The target is a CarD C-terminal domain-containing protein from a Clostridiales bacterium.

Target sequence: MPENWTERYNGNKEKLKTGDLHEIAEIYKGLSIRNNKKNLSTTEKKMLTNAKQVLLSELSDVVGESFENLETKLEKHFNEINLEDIE

Starting nanobody, numbered sequentially rather than by an antibody scheme: QVQLQESGGGLVQAGGSLRLSCAASGSTSSHGLYGWYRQAPGKEREFVATILSSILTLYADSVKGRFTISRDNAKNTVYLQMNSLKPEDTAVYYCAVGPSGSAIRSRGSLYWGQGTQVTVSS

Structure prediction before any mutation:
Amino acid sequence: MPENWTERYNGNKEKLKTGDLHEIAEIYKGLSIRNNKKNLSTTEKKMLTNAKQVLLSELSDVVGESFENLETKLEKHFNEINLEDIE
Amino acid sequence: QVQLQESGGGLVQAGGSLRLSCAASGSTSSHGLYGWYRQAPGKEREFVATILSSILTLYADSVKGRFTISRDNAKNTVYLQMNSLKPEDTAVYYCAVGPSGSAIRSRGSLYWGQGTQVTVSS
């Protein structure tokens, strides 16, 4: 994920427009990593929330679990990935 | 359209292991959402595990730590490694995949395989 805020924001905005679940998951992963290492801007935090909600909506249709349970699993999964990506 | 063929089921004693395979052919995407589901007699089909490319794996609570989902993109095959099997894992296991490339317009239309029987004896 680019370090320049404008480049990063514009790139992620384009990926969200595609509606591709893979791209949305990449956005969530990348912004989660940045959020754990330092504060995101307010605009980026809104984007992170949006990406998470879209991902959860699609996964809940497939998985058939409660939204709250799936949200917990998703956050735990990406917290584990963020630790691996530090290096 | 996509075709899914499961294999690797069978009879195993409790504590044993099996590896299920799901070979995908047709118009599938490496970015598709693949999953394993199971249905025991008299019960509804339930979620077991799902994989989205290399980004995300999720598991049902009843199998987490015992089952591992993975994908071999070169073979276009999704696997379910099942360890420490219990009699309650006995079911027909189904592979499924969601529509290629489209997340927001997906309405739970999954393509299903025919299923493979897993029987865990005590």

All structures and binding effects described here are computed predictions, not measurements.

The first variant carries L33->Q, S53->F and G101->L, and is predicted to bind far worse than the starting design, which remains the template for further edits. Beforehand, L33 in CDR1 rests against target L21, L59 and V62, while binder S53 and G101 only graze the surface. The variant has no reliable bound structure. A polar glutamine may suit that hydrophobic patch poorly, though the two bulkier side chains could also interfere.

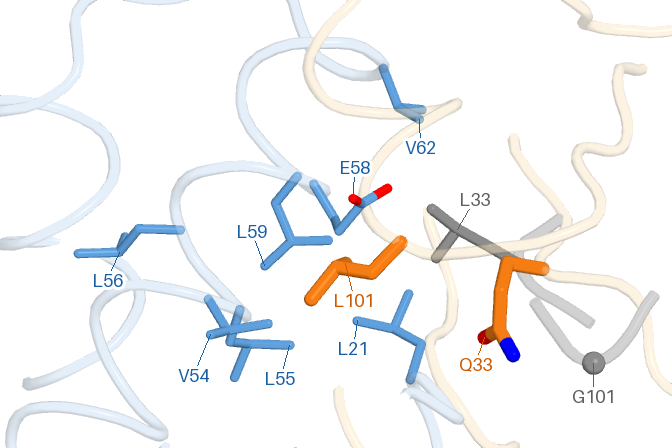
G101->L and L33->Q laid onto the template's pose near target L21, L59 and V62, with old side chains gray, new ones orange and target residues blue. Here and below, any dashes link polar atoms that lie close in one sampled model; a bond that most other predictions lack is treated as absent in the text.

Together, L33->W, L52->R and I104->V are predicted to diminish binding sharply. In the template, both leucines contact target L21, and binder I104 meets target G19. The variant cannot be placed with confidence, plausibly because a large ring and a positive charge disrupt the nonpolar packing around target L21.

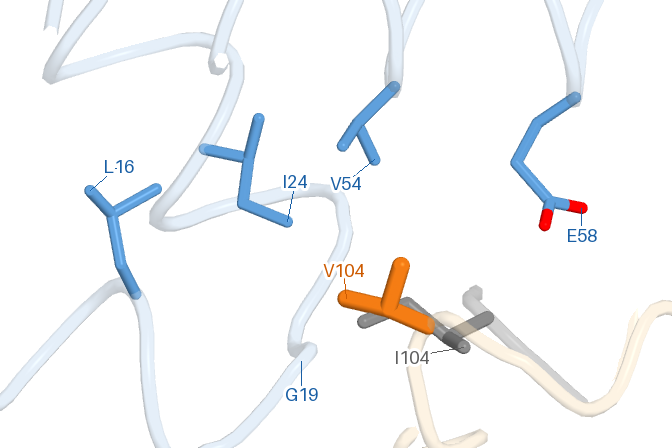
I104->V near target G19, I24 and E58.

With L52->Y, S53->Y and L58->G in CDR2, the nanobody is predicted to bind much worse. No convincing complex emerges. Two tyrosines may crowd target L21 and H22, while glycine removes the side chain that lies against target K73.

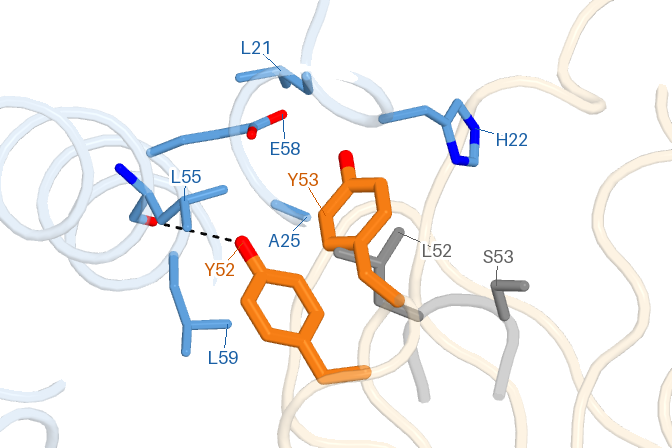
L52->Y and S53->Y beside target L21, H22 and A25.

Y59->T, A103->G and S106->D leave predicted binding about the same, and the template stays. Binder T59 keeps the hydrogen bond to target K73, which comes from the backbone and needs no tyrosine ring. In CDR3, position 103 loses its contact with target E58, I104 shifts from target G19 to V62, and position 106 has no steady partner either way.

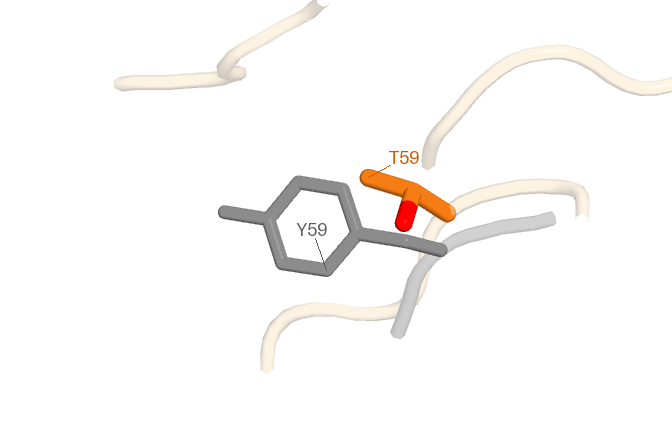
Y59->T, with no target residue close enough to be drawn.

The combination of I55->V, L58->I and A103->V is predicted to boost binding and becomes the template. Binder V55 keeps target A25 and E26, gives up H22 and F78, and now meets K29, to which its backbone hydrogen bond moves from H77. Binder I58 leaves target K73 for V63, L70 and L74, a nonpolar cluster that probably suits an aliphatic side chain better. Binder V103 adds target G19 to its E58 contact.

Elsewhere, binder R107 gains a hydrogen bond to the backbone of target V62, and binder L52 and S53 settle against target A25 and H22, respectively. Some contacts disappear, including that of binder L33 with target V62. No single edit can take the credit.

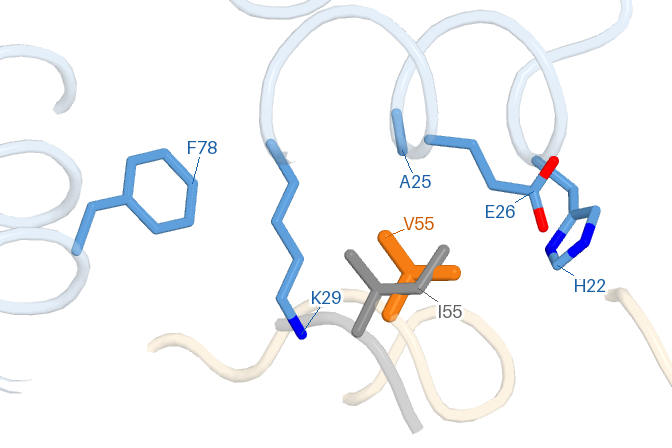
I55->V among target H22, A25, E26, K29 and F78.

A variant with S53->T, L56->I and S106->R is predicted to bind worse. Binder T53 still contacts target H22, and binder R106 finds no steady partner. Position 56 exchanges target L74 and F78 for the small A25, suggesting that isoleucine reaches less of the hydrophobic surface. Binder H31 also loses target H22, binder I58 loses target V63, and the backbone bond to target K29 breaks.

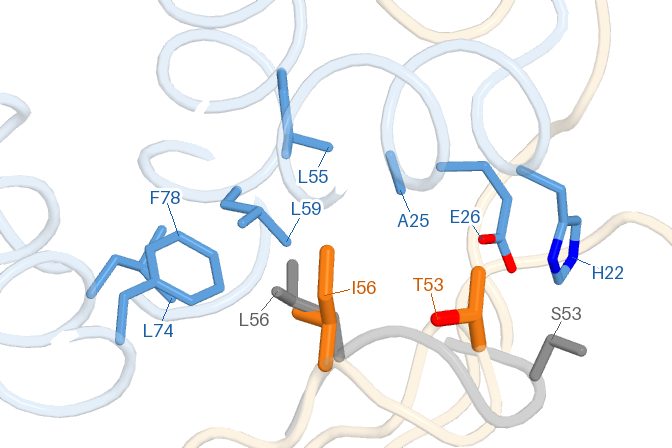
L56->I and S53->T with target H22, A25, L74 and F78.

Next come L33->K, T50->V and S54->N, which are predicted to diminish binding greatly. The template's T50 and S54 only brush target V63 and K29, respectively, whereas its L33 sits against target L59. Burying a lysine charge there is a likely cost, but there is no trustworthy pose to confirm it.

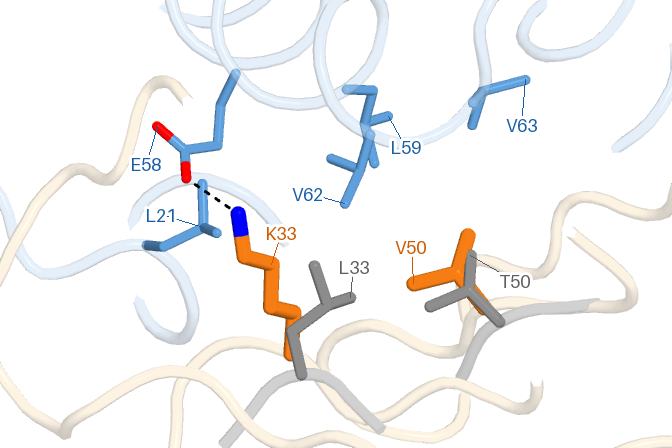
L33->K and T50->V near target L59, V62 and V63.

T50->E, S54->D and V103->T give a variant predicted to bind far worse, with no dependable placement on the target. Judging from the template, the edits put one acid beside the nonpolar target V63, another near target K29, and a hydroxyl where valine meets target G19 and E58. The acid beside V63 seems the poorest chemical match, though it is not tested alone.

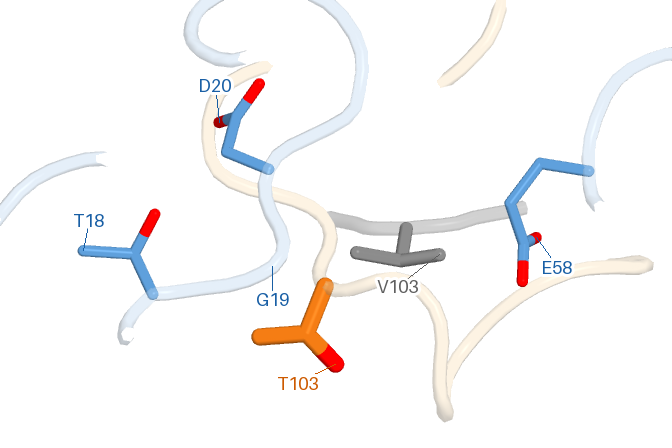
V103->T beside target G19, D20 and E58.

After V55->I, I58->Q and I104->V, the nanobody is predicted to bind much worse and has no well-defined pose. The starting design accommodates I55, so suspicion falls more on the other edits. Glutamine brings a polar amide to target V63, L70 and L74, and valine shortens a side chain that contacts target L21 and V62 in the template.

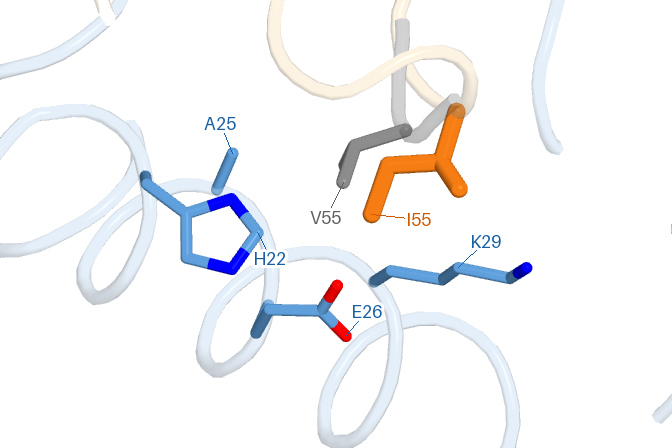
V55->I facing target H22, A25, E26 and K29.

The edits L33->G, T57->S and R105->H are predicted to diminish binding severely. They remove the leucine that meets target L59, trim a residue at the edge of target L74 and H77, and replace the arginine that forms a salt bridge with target E58. The new contacts cannot be read reliably, but a cavity at binder position 33 is one plausible cause.

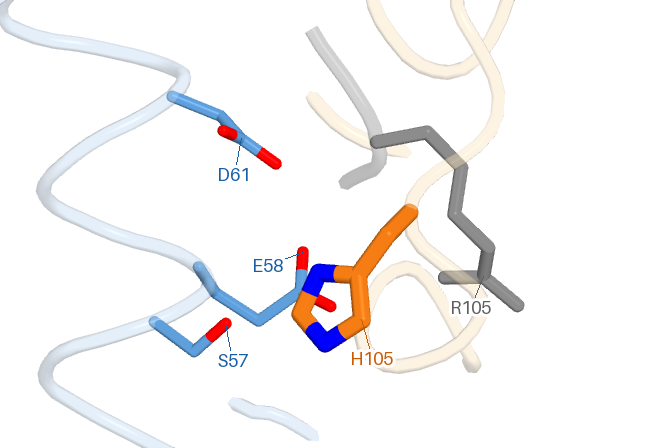
R105->H near target S57, E58 and D61.

Carrying H31->K, S53->G and S54->D, the next variant is predicted to bind better, and all three edits enter the template. The changes center on target H22. Binder K31 keeps the histidine's contact with it, G53 largely lets go, D54 forms a new hydrogen bond to it, and V55 now touches it too. Binder L33 regains target V62, while binder L52 loses target A25.

The new hydrogen bond may outweigh any repulsion between binder D54 and the nearby target E26, and glycine may help the loop adjust. S54->D also appeared alongside T50->E and V103->T, so that earlier loss does not rule out aspartate here.

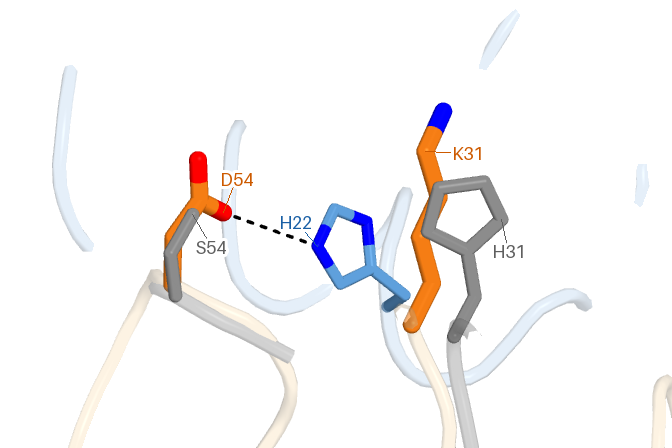
S54->D and H31->K around target H22.

L56->Y, R105->K and S106->H are jointly predicted to diminish binding by a wide margin. Binder Y56 keeps target L74 and adds A25, L55 and F78. In CDR3, K105 does not retain the salt bridge to target E58, H106 has no steady contact, and R107 stops packing against target V62, although binder L110 now reaches it. The contacts do not clearly explain so large a drop. The tyrosine may be crowding its pocket, since touching more residues need not mean fitting better.

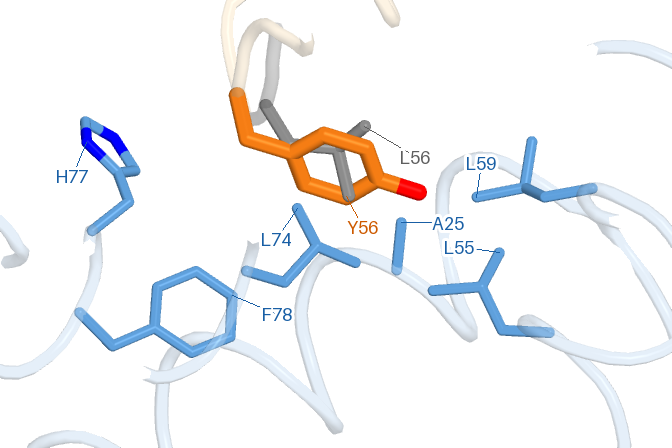
L56->Y among target A25, L55, L74 and F78.

In CDR3, S100->N, R105->G and S106->G are predicted to boost binding, and this variant becomes the template. Position 105 trades its salt bridge with target E58 for a backbone hydrogen bond to the same residue, so the charge pair appears dispensable. Binder G106 skims target D61 and V62, position 100 still has no steady contact, and binder L56 gains target A25. The glycines may let the loop present its backbone more favorably, though the three edits cannot be separated.

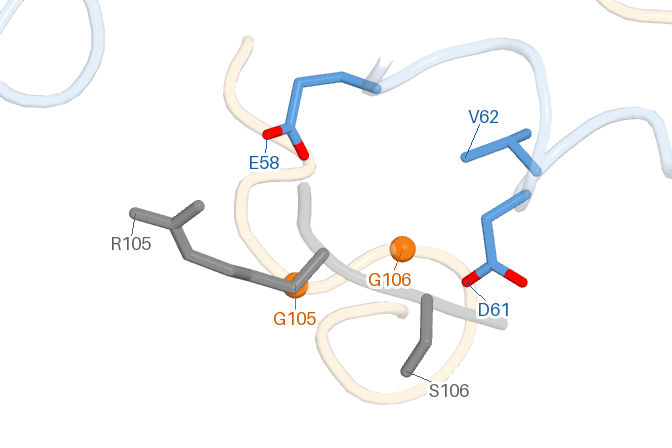
R105->G and S106->G beside target E58, D61 and V62.

The variant with L52->E, G53->D and Y59->R is predicted to bind far worse. It yields no credible complex. The template's L52 lies against target L21, H22 and A25, a largely nonpolar setting for glutamate, and two more acids beside binder D54 could repel target E26. Position 59 bonds to target K73 through its backbone, making it a less obvious cause.

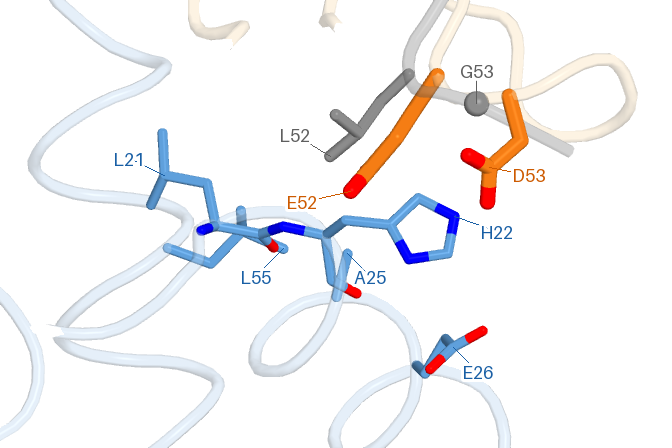
L52->E and G53->D laid onto the template's pose near target L21, H22, A25 and E26.

Introducing L33->V, L52->G and G106->N is predicted to diminish binding steeply and leaves the pose uncertain. Valine is hydrophobic but may be too short to reach target L59 and V62 as leucine does. Glycine at 52 removes the side chain covering target L21, H22 and A25, and asparagine may restrict CDR3 near target D61.

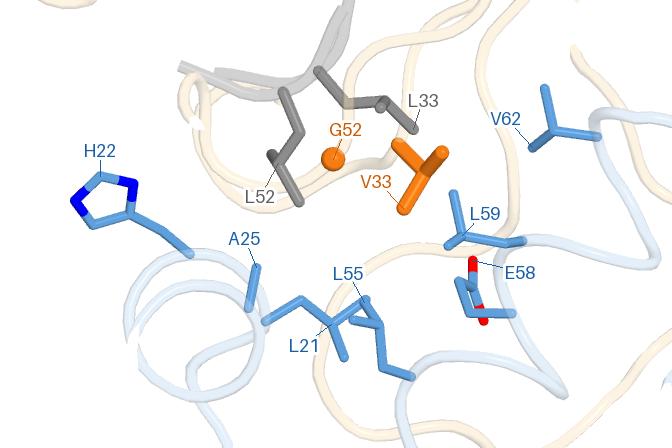
L33->V and L52->G with target L21, A25, L59 and V62.

With L52->F, L56->Y and I104->F, the design is predicted to bind much worse, and no reliable arrangement is found. The template's L52 and L56 both meet target A25, with L56 also reaching target F78, while its I104 only grazes target E58. Two rings probably overfill the space around A25, which fits the losses in the earlier variants with tyrosine at 52 or 56.

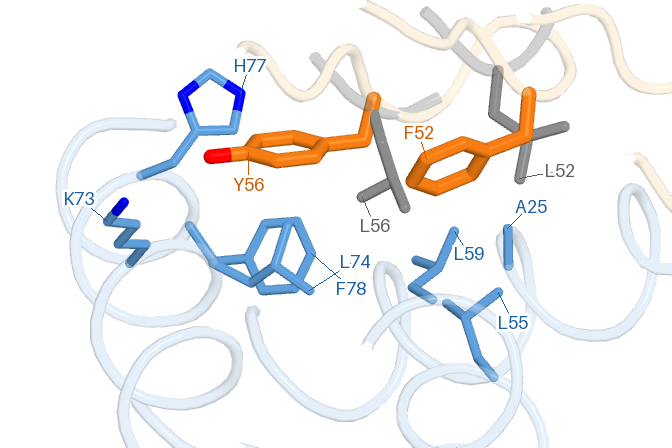
L56->Y and L52->F near target A25, L55, L74 and F78.

T57->A, G105->H and R107->W produce a variant predicted to bind worse, so the template is kept. Binder A57 loses a marginal contact with target L74, and binder H105 lacks the backbone bond to target E58. Binder W107 still rests on target V62 and bonds to its backbone, but the arginine's hydrogen bonds to target D61 are gone. The thinner set of polar contacts is a reasonable explanation.

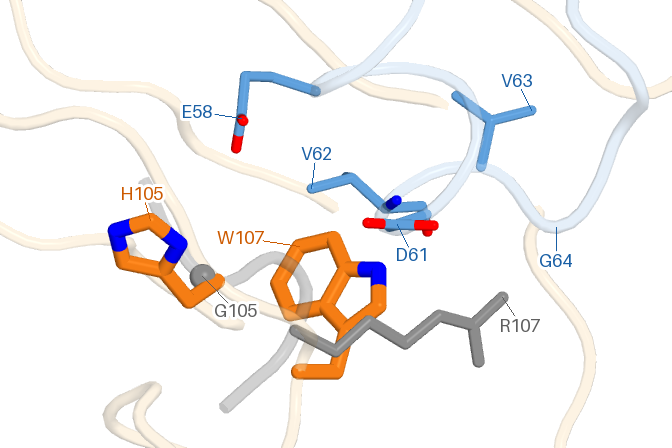
R107->W and G105->H beside target E58, D61 and V62.

The best design overall is the last template, carrying H31->K, S53->G, S54->D, I55->V, L58->I, S100->N, A103->V, R105->G and S106->G. It is predicted to bind far better than the start, with moderate confidence in the modelled interface.

Final sequence: QVQLQESGGGLVQAGGSLRLSCAASGSTSSKGLYGWYRQAPGKEREFVATILGDVLTIYADSVKGRFTISRDNAKNTVYLQMNSLKPEDTAVYYCAVGPNGSVIGGRGSLYWGQGTQVTVSS

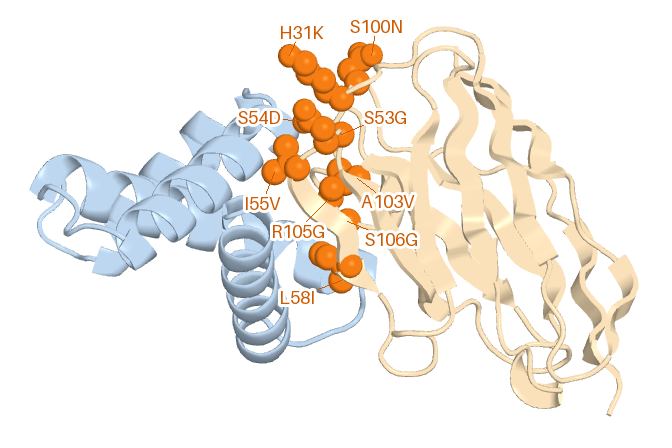
The whole final complex, with the target pale blue, the binder pale orange and the side chains that differ from the start as orange spheres.

The predictions favor medium-sized aliphatic side chains against this target's helices. Binder L33 covers target L59 and V62, binder L52 covers target L21, H22 and A25, and binder L56 meets target A25 and F78. Binder I58 fits target V63, L70 and L74, while binder V55 lies along the target helix from H22 to K29. The framework contributes too, with F47 against target V63, Y37 bonded to the backbone of target V62, and the binder's D61 paired with target K73.

Around that core, the favored design relies on hydrogen bonds. Binder D54 engages target H22, the backbones of binder V55, Y59 and G105 engage target K29, K73 and E58, respectively, and binder R107 engages target D61 and V62. Glycines at binder 53, 105 and 106 accompany predicted gains, perhaps by letting the loops adapt.

The predictions argue against charged, polar, aromatic or shorter replacements at binder 33 and 52, tyrosine or isoleucine at 56, glycine or glutamine at 58, and bulky CDR3 edits that cost the bonds to target E58 and D61. Because every variant combines edits, these preferences are inferred from patterns across variants, and none is established for a single position alone.